# Shaping a minibinder for NrdH-redoxin

A tryptophan sits directly ahead of the two closely spaced cysteines of NrdH-redoxin, offering a broad aromatic surface. Our target is the Leucobacter version of this protein, and our binder is a 78-residue helical miniprotein.

Target: MHVDEGEAREPGTPAAELADYLPRPGSVTVFSAAWCGYCTALKAGLARAGTEVREVMIEEDPAAERIAIAANGGDWLIPTVVFSDGSIRVNPGVRGVSERLQQIDDGV

Starting binder: SPAAVEEERVVAIIRRGLKERVPGLKDRHLEEIARAFARFLRRRNGRRPLSEEEVEEGVRRFWPHQRGYLLMLAAADQ

In silico complex, binder last:
Amino acid sequence: MHVDEGEAREPGTPAAELADYLPRPGSVTVFSAAWCGYCTALKAGLARAGTEVREVMIEEDPAAERIAIAANGGDWLIPTVVFSDGSIRVNPGVRGVSERLQQIDDGV
Amino acid sequence: SPAAVEEERVVAIIRRGLKERVPGLKDRHLEEIARAFARFLRRRNGRRPLSEEEVEEGVRRFWPHQRGYLLMLAAADQ
């Protein structure tokens, strides 16, 4: 399993649960919450950039919440972004998402 | 219903905590955010009644994560 946890502490995230959230290459999955202003801003910015987003509301998805908490070392910091190769970024902003998508597309 | 009364009580506590921290946050944003966060806390607590102390602790944990956004939103609404 590729575990890119540089943006968060190295958690014990269940690999099987993460598999259900892996997006297609070029798109992202965003763990989000209705109360989260940064999540709303990220979604809007990614839409303007033409990036397809699957938004998963942690209020409604306990597995997604566990993954997001694990990625942030035990705290509920969101948005948390999952990429096609299983790498995760915590609160990366639009630029951080775009840069990671390019890295994946370039094979790095 | 008792669930509706509990929700309104929790929302009121959250609203007070957020308003104290961000006095300029307009009521529409305050209400929306407080209700969303109340639902989040309730799910985590297994739908048992939340004490005022537990709700206040939730606000204290929530606040650092969204502080910049809320301050920006309040400033934009002037």

The structures and binding changes described here are all computed predictions, not measurements. Each step mutates the working design, meaning the best binder so far. At the outset, the binder has no reliable placement on the target.

## Step 1: F62->W

Problem: Does a larger aromatic side chain in the binder's third helix help?

Solution: F62->W scores below the starting design. Neither version docks convincingly, so contacts cannot explain the difference.

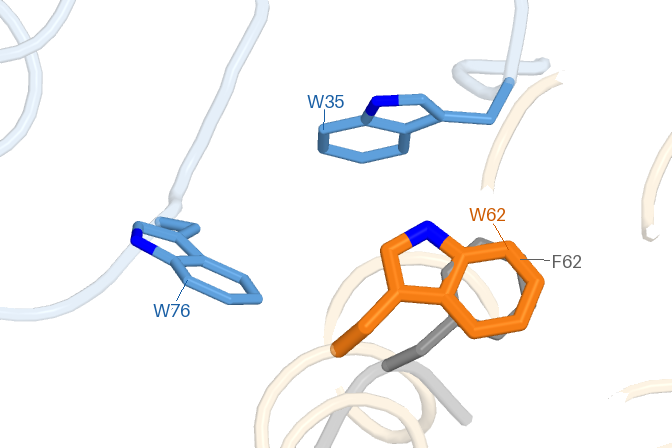
F62->W near target W35 and W76, with the old side chain in gray, the new one in orange and target residues in blue. The close-ups each come from a single predicted structure, whose polar contacts are dashed; some don't hold up in repeat predictions, and the text doesn't count them.

## Step 2: L25->A and R61->Q

Problem: What comes of trimming a loop leucine and removing a charge from helix 3?

Solution: The pair scores below the starting design. Placement remains uncertain, leaving no structural explanation, and both mutations are dropped.

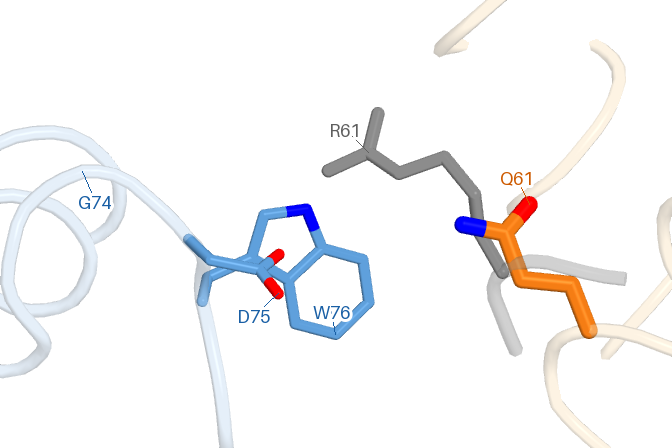
R61->Q beside target G74, D75 and W76.

## Step 3: F40->W and P64->A

Problem: How does the binder fare with tryptophan in helix 2 and one less proline in helix 3?

Solution: This variant scores above the start and becomes the working design. A well-defined complex appears, with binder W40 nestled against target W35, I58, E59, E65 and W76. Its large ring plausibly bridges these separate stretches of chain. Binder A64 makes no lasting contact, but replacing proline may steady the helix, so either mutation could contribute.

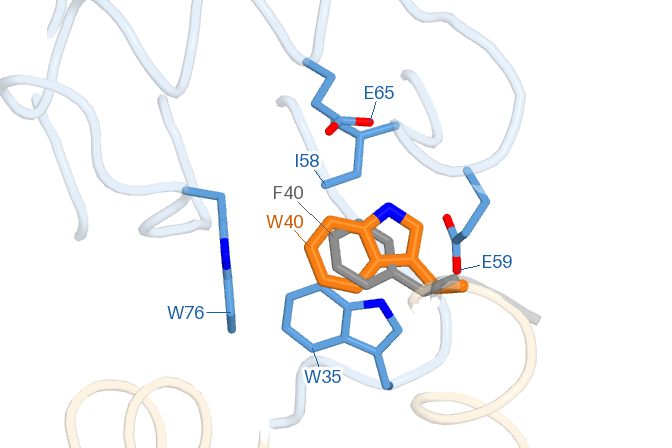
F40->W among target W35, I58, E59, E65 and W76.

## Step 4: R44->Y and G68->K

Problem: What if helix 2 gives up a positive charge while helix 3 gains one?

Solution: Together they score below the working design, and the docking becomes uncertain. Binder R44 had formed a salt bridge with target E65, which tyrosine cannot reproduce. Binder G68 only grazed target Y38, and lysine might crowd that spot.

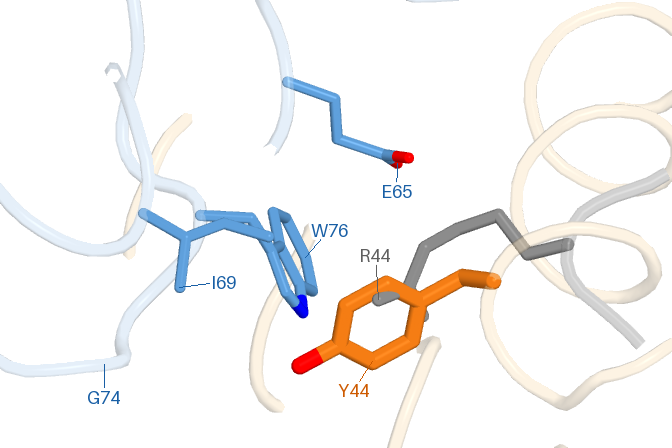
R44->Y with target E65, I69, G74 and W76.

## Step 5: G58->W and Y69->H

Problem: Can helix 3 take a big new ring at one position and a smaller ring at another?

Solution: The result scores below the working design, with no dependable placement. Binder G58 had just brushed target W76, while binder Y69 lay against target G37 and Y38, hydrogen bonding to the latter through the backbone. Crowding by tryptophan or poorer coverage by histidine could be responsible.

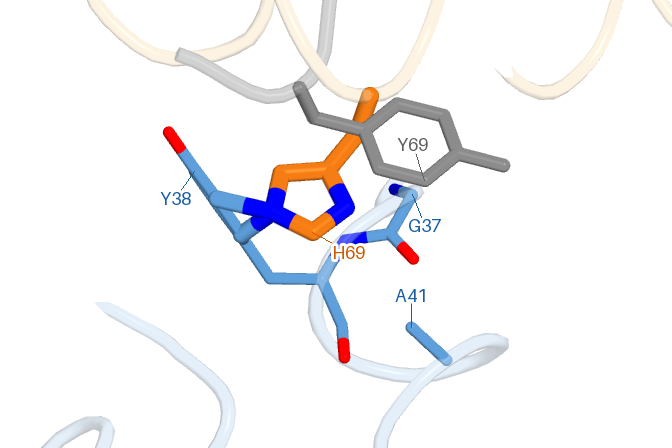
Y69->H near target G37, Y38 and A41.

## Step 6: A36->L and Y69->W

Problem: What does extra hydrophobic bulk on helices 2 and 3 do?

Solution: The combination scores above the working design, and both mutations carry forward. Binder L36 touches target A34 and W35, as alanine did. Binder W69 keeps tyrosine's contacts and the backbone hydrogen bond, and also reaches target A41. Both probably bury more nonpolar surface, though their contributions cannot be separated.

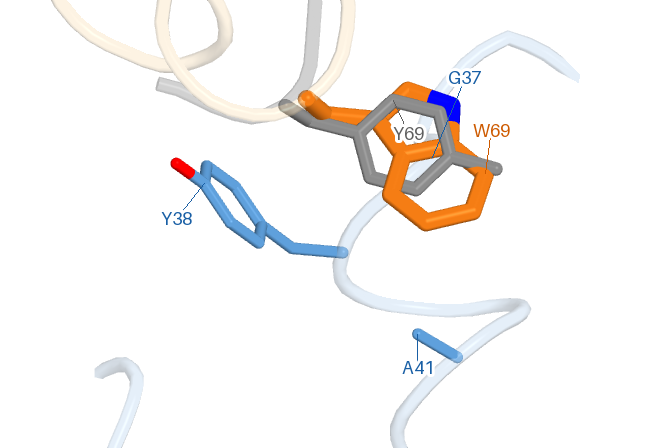
Y69->W beside target G37, Y38 and A41.

## Step 7: F37->E and F62->M

Problem: Can two phenylalanines give way to flexible side chains, one of them acidic?

Solution: This pair scores far below the working design and loses its defined position. Binder F37 had rested on target W35 and W76, and binder F62 on target W35. Burying a charge against those rings is probably costly, although methionine may share the blame.

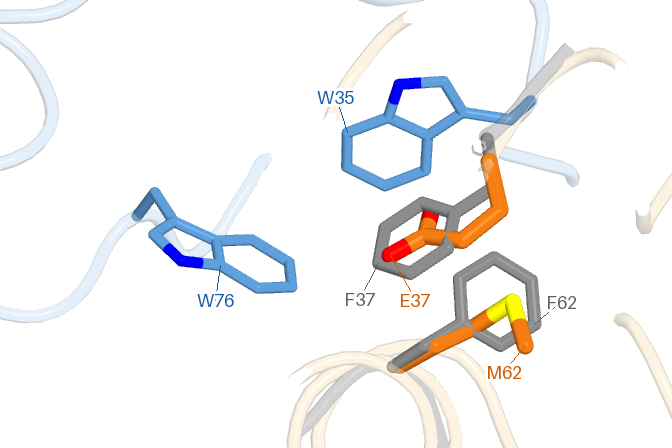
F37->E and F62->M near target W35 and W76, with the variant laid onto the earlier design's pose.

## Step 8: W40->F and Q66->L

Problem: What happens when position 40 reverts and a helix 3 glutamine turns nonpolar?

Solution: The variant scores far below the working design, and no trustworthy complex emerges. Phenylalanine offers less surface for the hollow that binder W40 occupied. Binder Q66 had sat against target C36 and hydrogen bonded to the backbone of target G37 and Y38, bonds a leucine side chain cannot make. Either loss could matter.

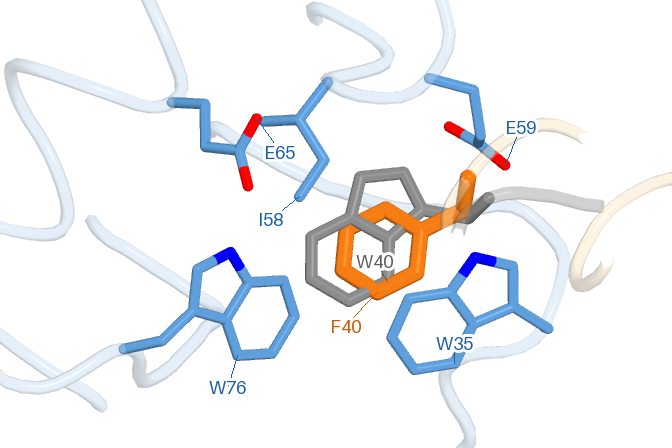
W40->F with target W35, I58, E59, E65 and W76.

## Step 9: R61->Y

Problem: Can tyrosine stand in for this helix 3 arginine?

Solution: On its own, R61->Y scores far below the working design and leaves the docking unresolved. Binder R61 had paired with target D75 in a salt bridge while lying against target W76. Tyrosine could supply packing, but the site appears to favor arginine's charge and reach.

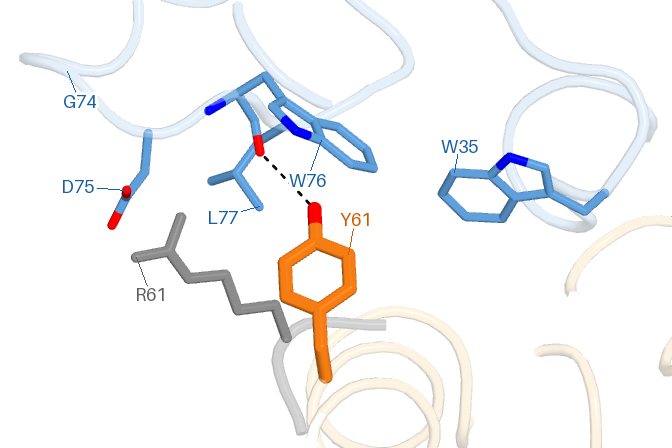
R61->Y near target W35, G74, D75, W76 and L77.

## Step 10: R43->K and L71->E

Problem: How do a swap of basic residues in helix 2 and a new acid in helix 3 play out?

Solution: They score above the working design, so both stay. Binder K43 hydrogen bonds to the backbone of target E59, just as arginine did, and neither residue at binder position 71 consistently touches the target. The contacts do not explain the gain.

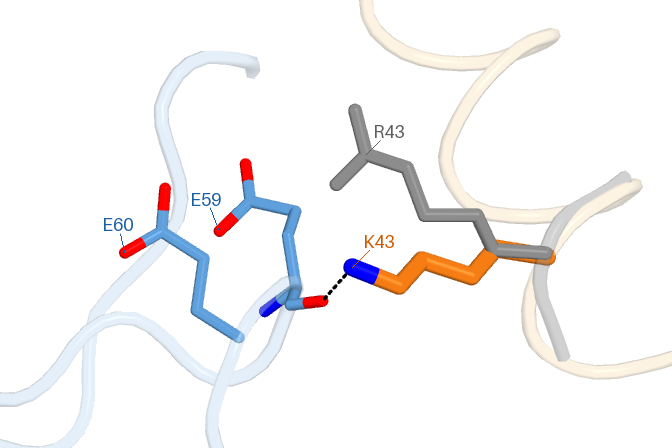
R43->K beside target E59 and E60.

## Step 11: F37->V and G58->L

Problem: What follows from shrinking a helix 2 side chain while enlarging one in helix 3?

Solution: This variant scores far below the working design. Binder V37 still meets target W35 but no longer reaches W76, and binder L58 loses glycine's faint touch on that same ring. Binder W40 also parts from target E65, and binder K43 loses its hydrogen bond to target E59. The interface seems to loosen well beyond the mutated positions.

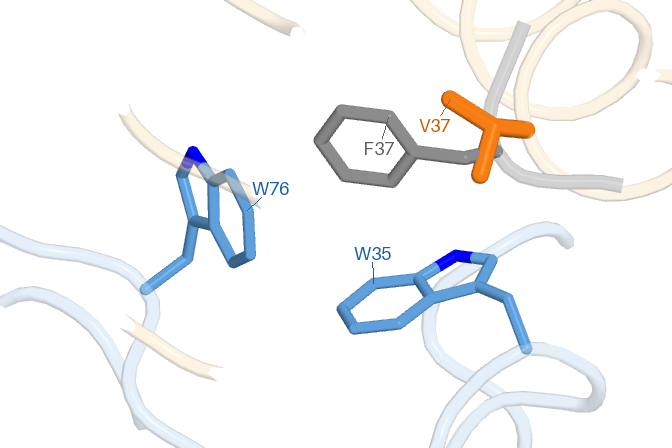
F37->V with target W35 and W76.

## Step 12: F62->L

Problem: Does position 62 in helix 3 need to be aromatic?

Solution: F62->L scores above the working design and is kept. Like phenylalanine, binder L62 leans on target W35, and nearby binder W40 gains a hydrogen bond to target E65. The smaller side chain may let the helices settle more comfortably against the target.

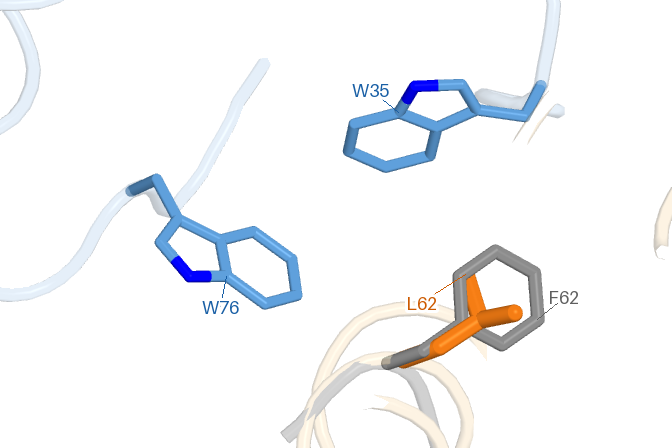
F62->L near target W35 and W76.

## Step 13: L36->I and L62->I

Problem: Are leucine and isoleucine interchangeable in helices 2 and 3?

Solution: The double swap scores far below the working design, with no credible placement. Both binder leucines had touched target W35, with L36 also meeting target A34. Isoleucine branches closer to the backbone, which may spoil the fit or strain a helix at either position.

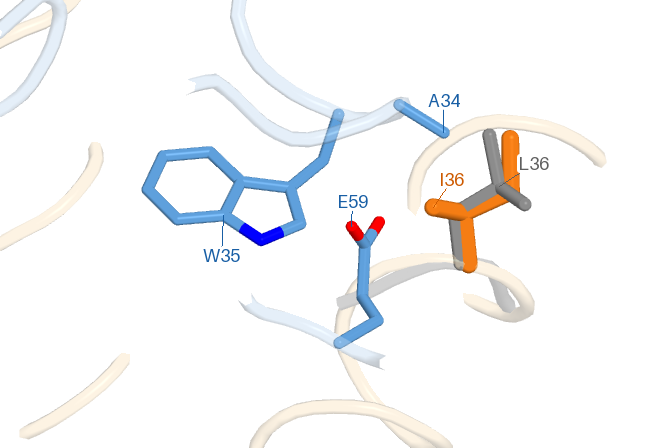
L36->I beside target A34, W35 and E59.

## Step 14: K43->F

Problem: What does a ring do in place of this helix 2 lysine?

Solution: K43->F scores below the working design. Binder F43 rests against target E59 but cannot make lysine's hydrogen bond to its backbone. This acidic loop probably prefers a positively charged donor.

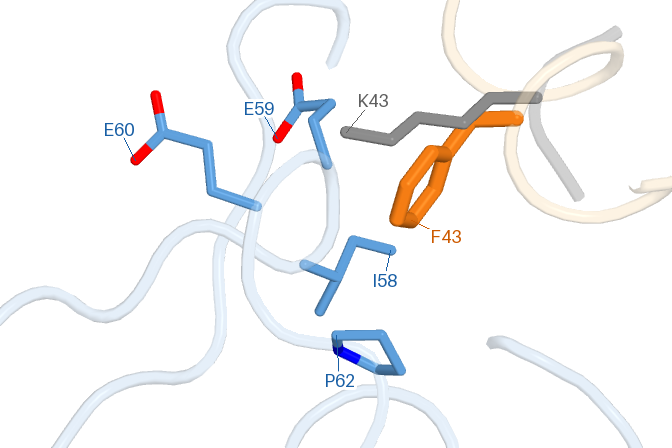
K43->F with target I58, E59, E60 and P62.

## Step 15: Q66->R

Problem: Does a longer, charged side chain suit position 66 in helix 3?

Solution: This single mutation scores far below the working design, and the binder's position becomes unclear. Arginine can donate hydrogen bonds, but binder Q66's snug place against target C36 and the backbone of G37 and Y38 likely calls for a shorter, neutral amide.

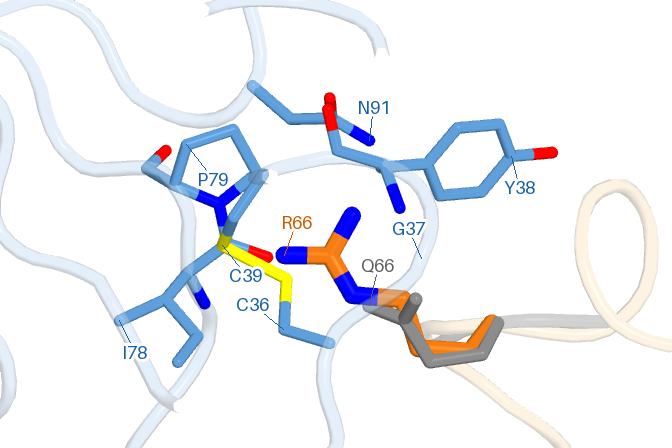
Q66->R near target C36, G37, Y38, C39, I78, P79 and N91, with the variant laid onto the earlier design's pose.

## Step 16: R61->H and L62->I

Problem: How do histidine and isoleucine perform side by side in helix 3?

Solution: The pair scores far below the working design. Binder H61 still touches target D75 and W76, but a hydrogen bond replaces the salt bridge. Binder I62 stays on target W35. Elsewhere, binder W40 loses its hydrogen bond to target E65, and binder H65 slips off target W76. Lost charge, altered shape or both may be at work.

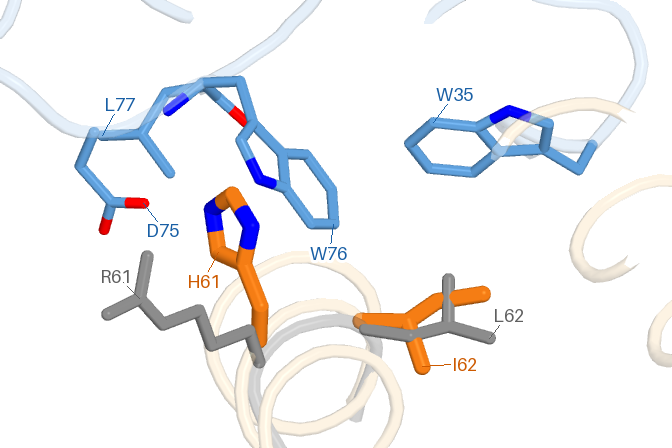
R61->H and L62->I with target W35, D75, W76 and L77.

## What this target wants

The best design comes from step 12 and carries A36->L, F40->W, R43->K, F62->L, P64->A, Y69->W and L71->E. It scores far above the start, with a confidently predicted interface.

Final binder: SPAAVEEERVVAIIRRGLKERVPGLKDRHLEEIARLFARWLRKRNGRRPLSEEEVEEGVRRLWAHQRGWLEMLAAADQ

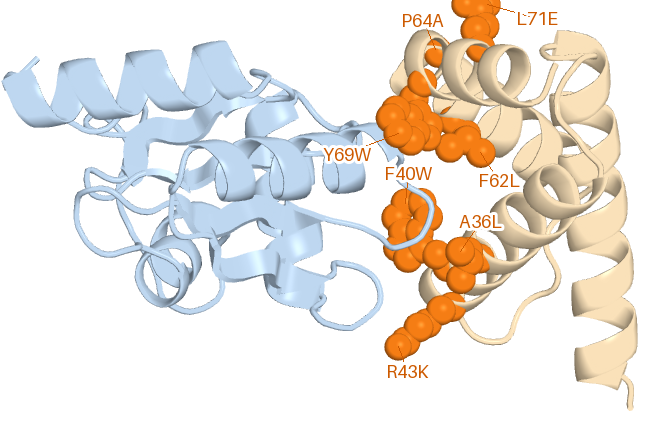
The final complex, with the target in pale blue, the binder in pale orange and side chains that differ from the start as orange spheres.

The predictions favor a hydrophobic core around target W35 and W76. Binder F37 and W40 span both rings, with W40 also hydrogen bonding to target E65, while binder L36 and L62 flank target W35. Binder W69 covers target G37 and Y38.

Around that core, they favor closely matched polar partners. Binder R44 and R61 form salt bridges with target E65 and D75, and binder H65 hydrogen bonds to target D75 while touching W76 and L77. Binder K43 and Q66 bond to the target backbone, at E59 and at G37 and Y38 respectively.

Single mutations argue against tyrosine at binder position 61, arginine at 66 and phenylalanine at 43. Paired mutations give less certain warnings against shrinking binder F37 or W40, putting an acid at 37, removing the charge at 44, adding bulk at 58 or 68, and using isoleucine at 36 or 62.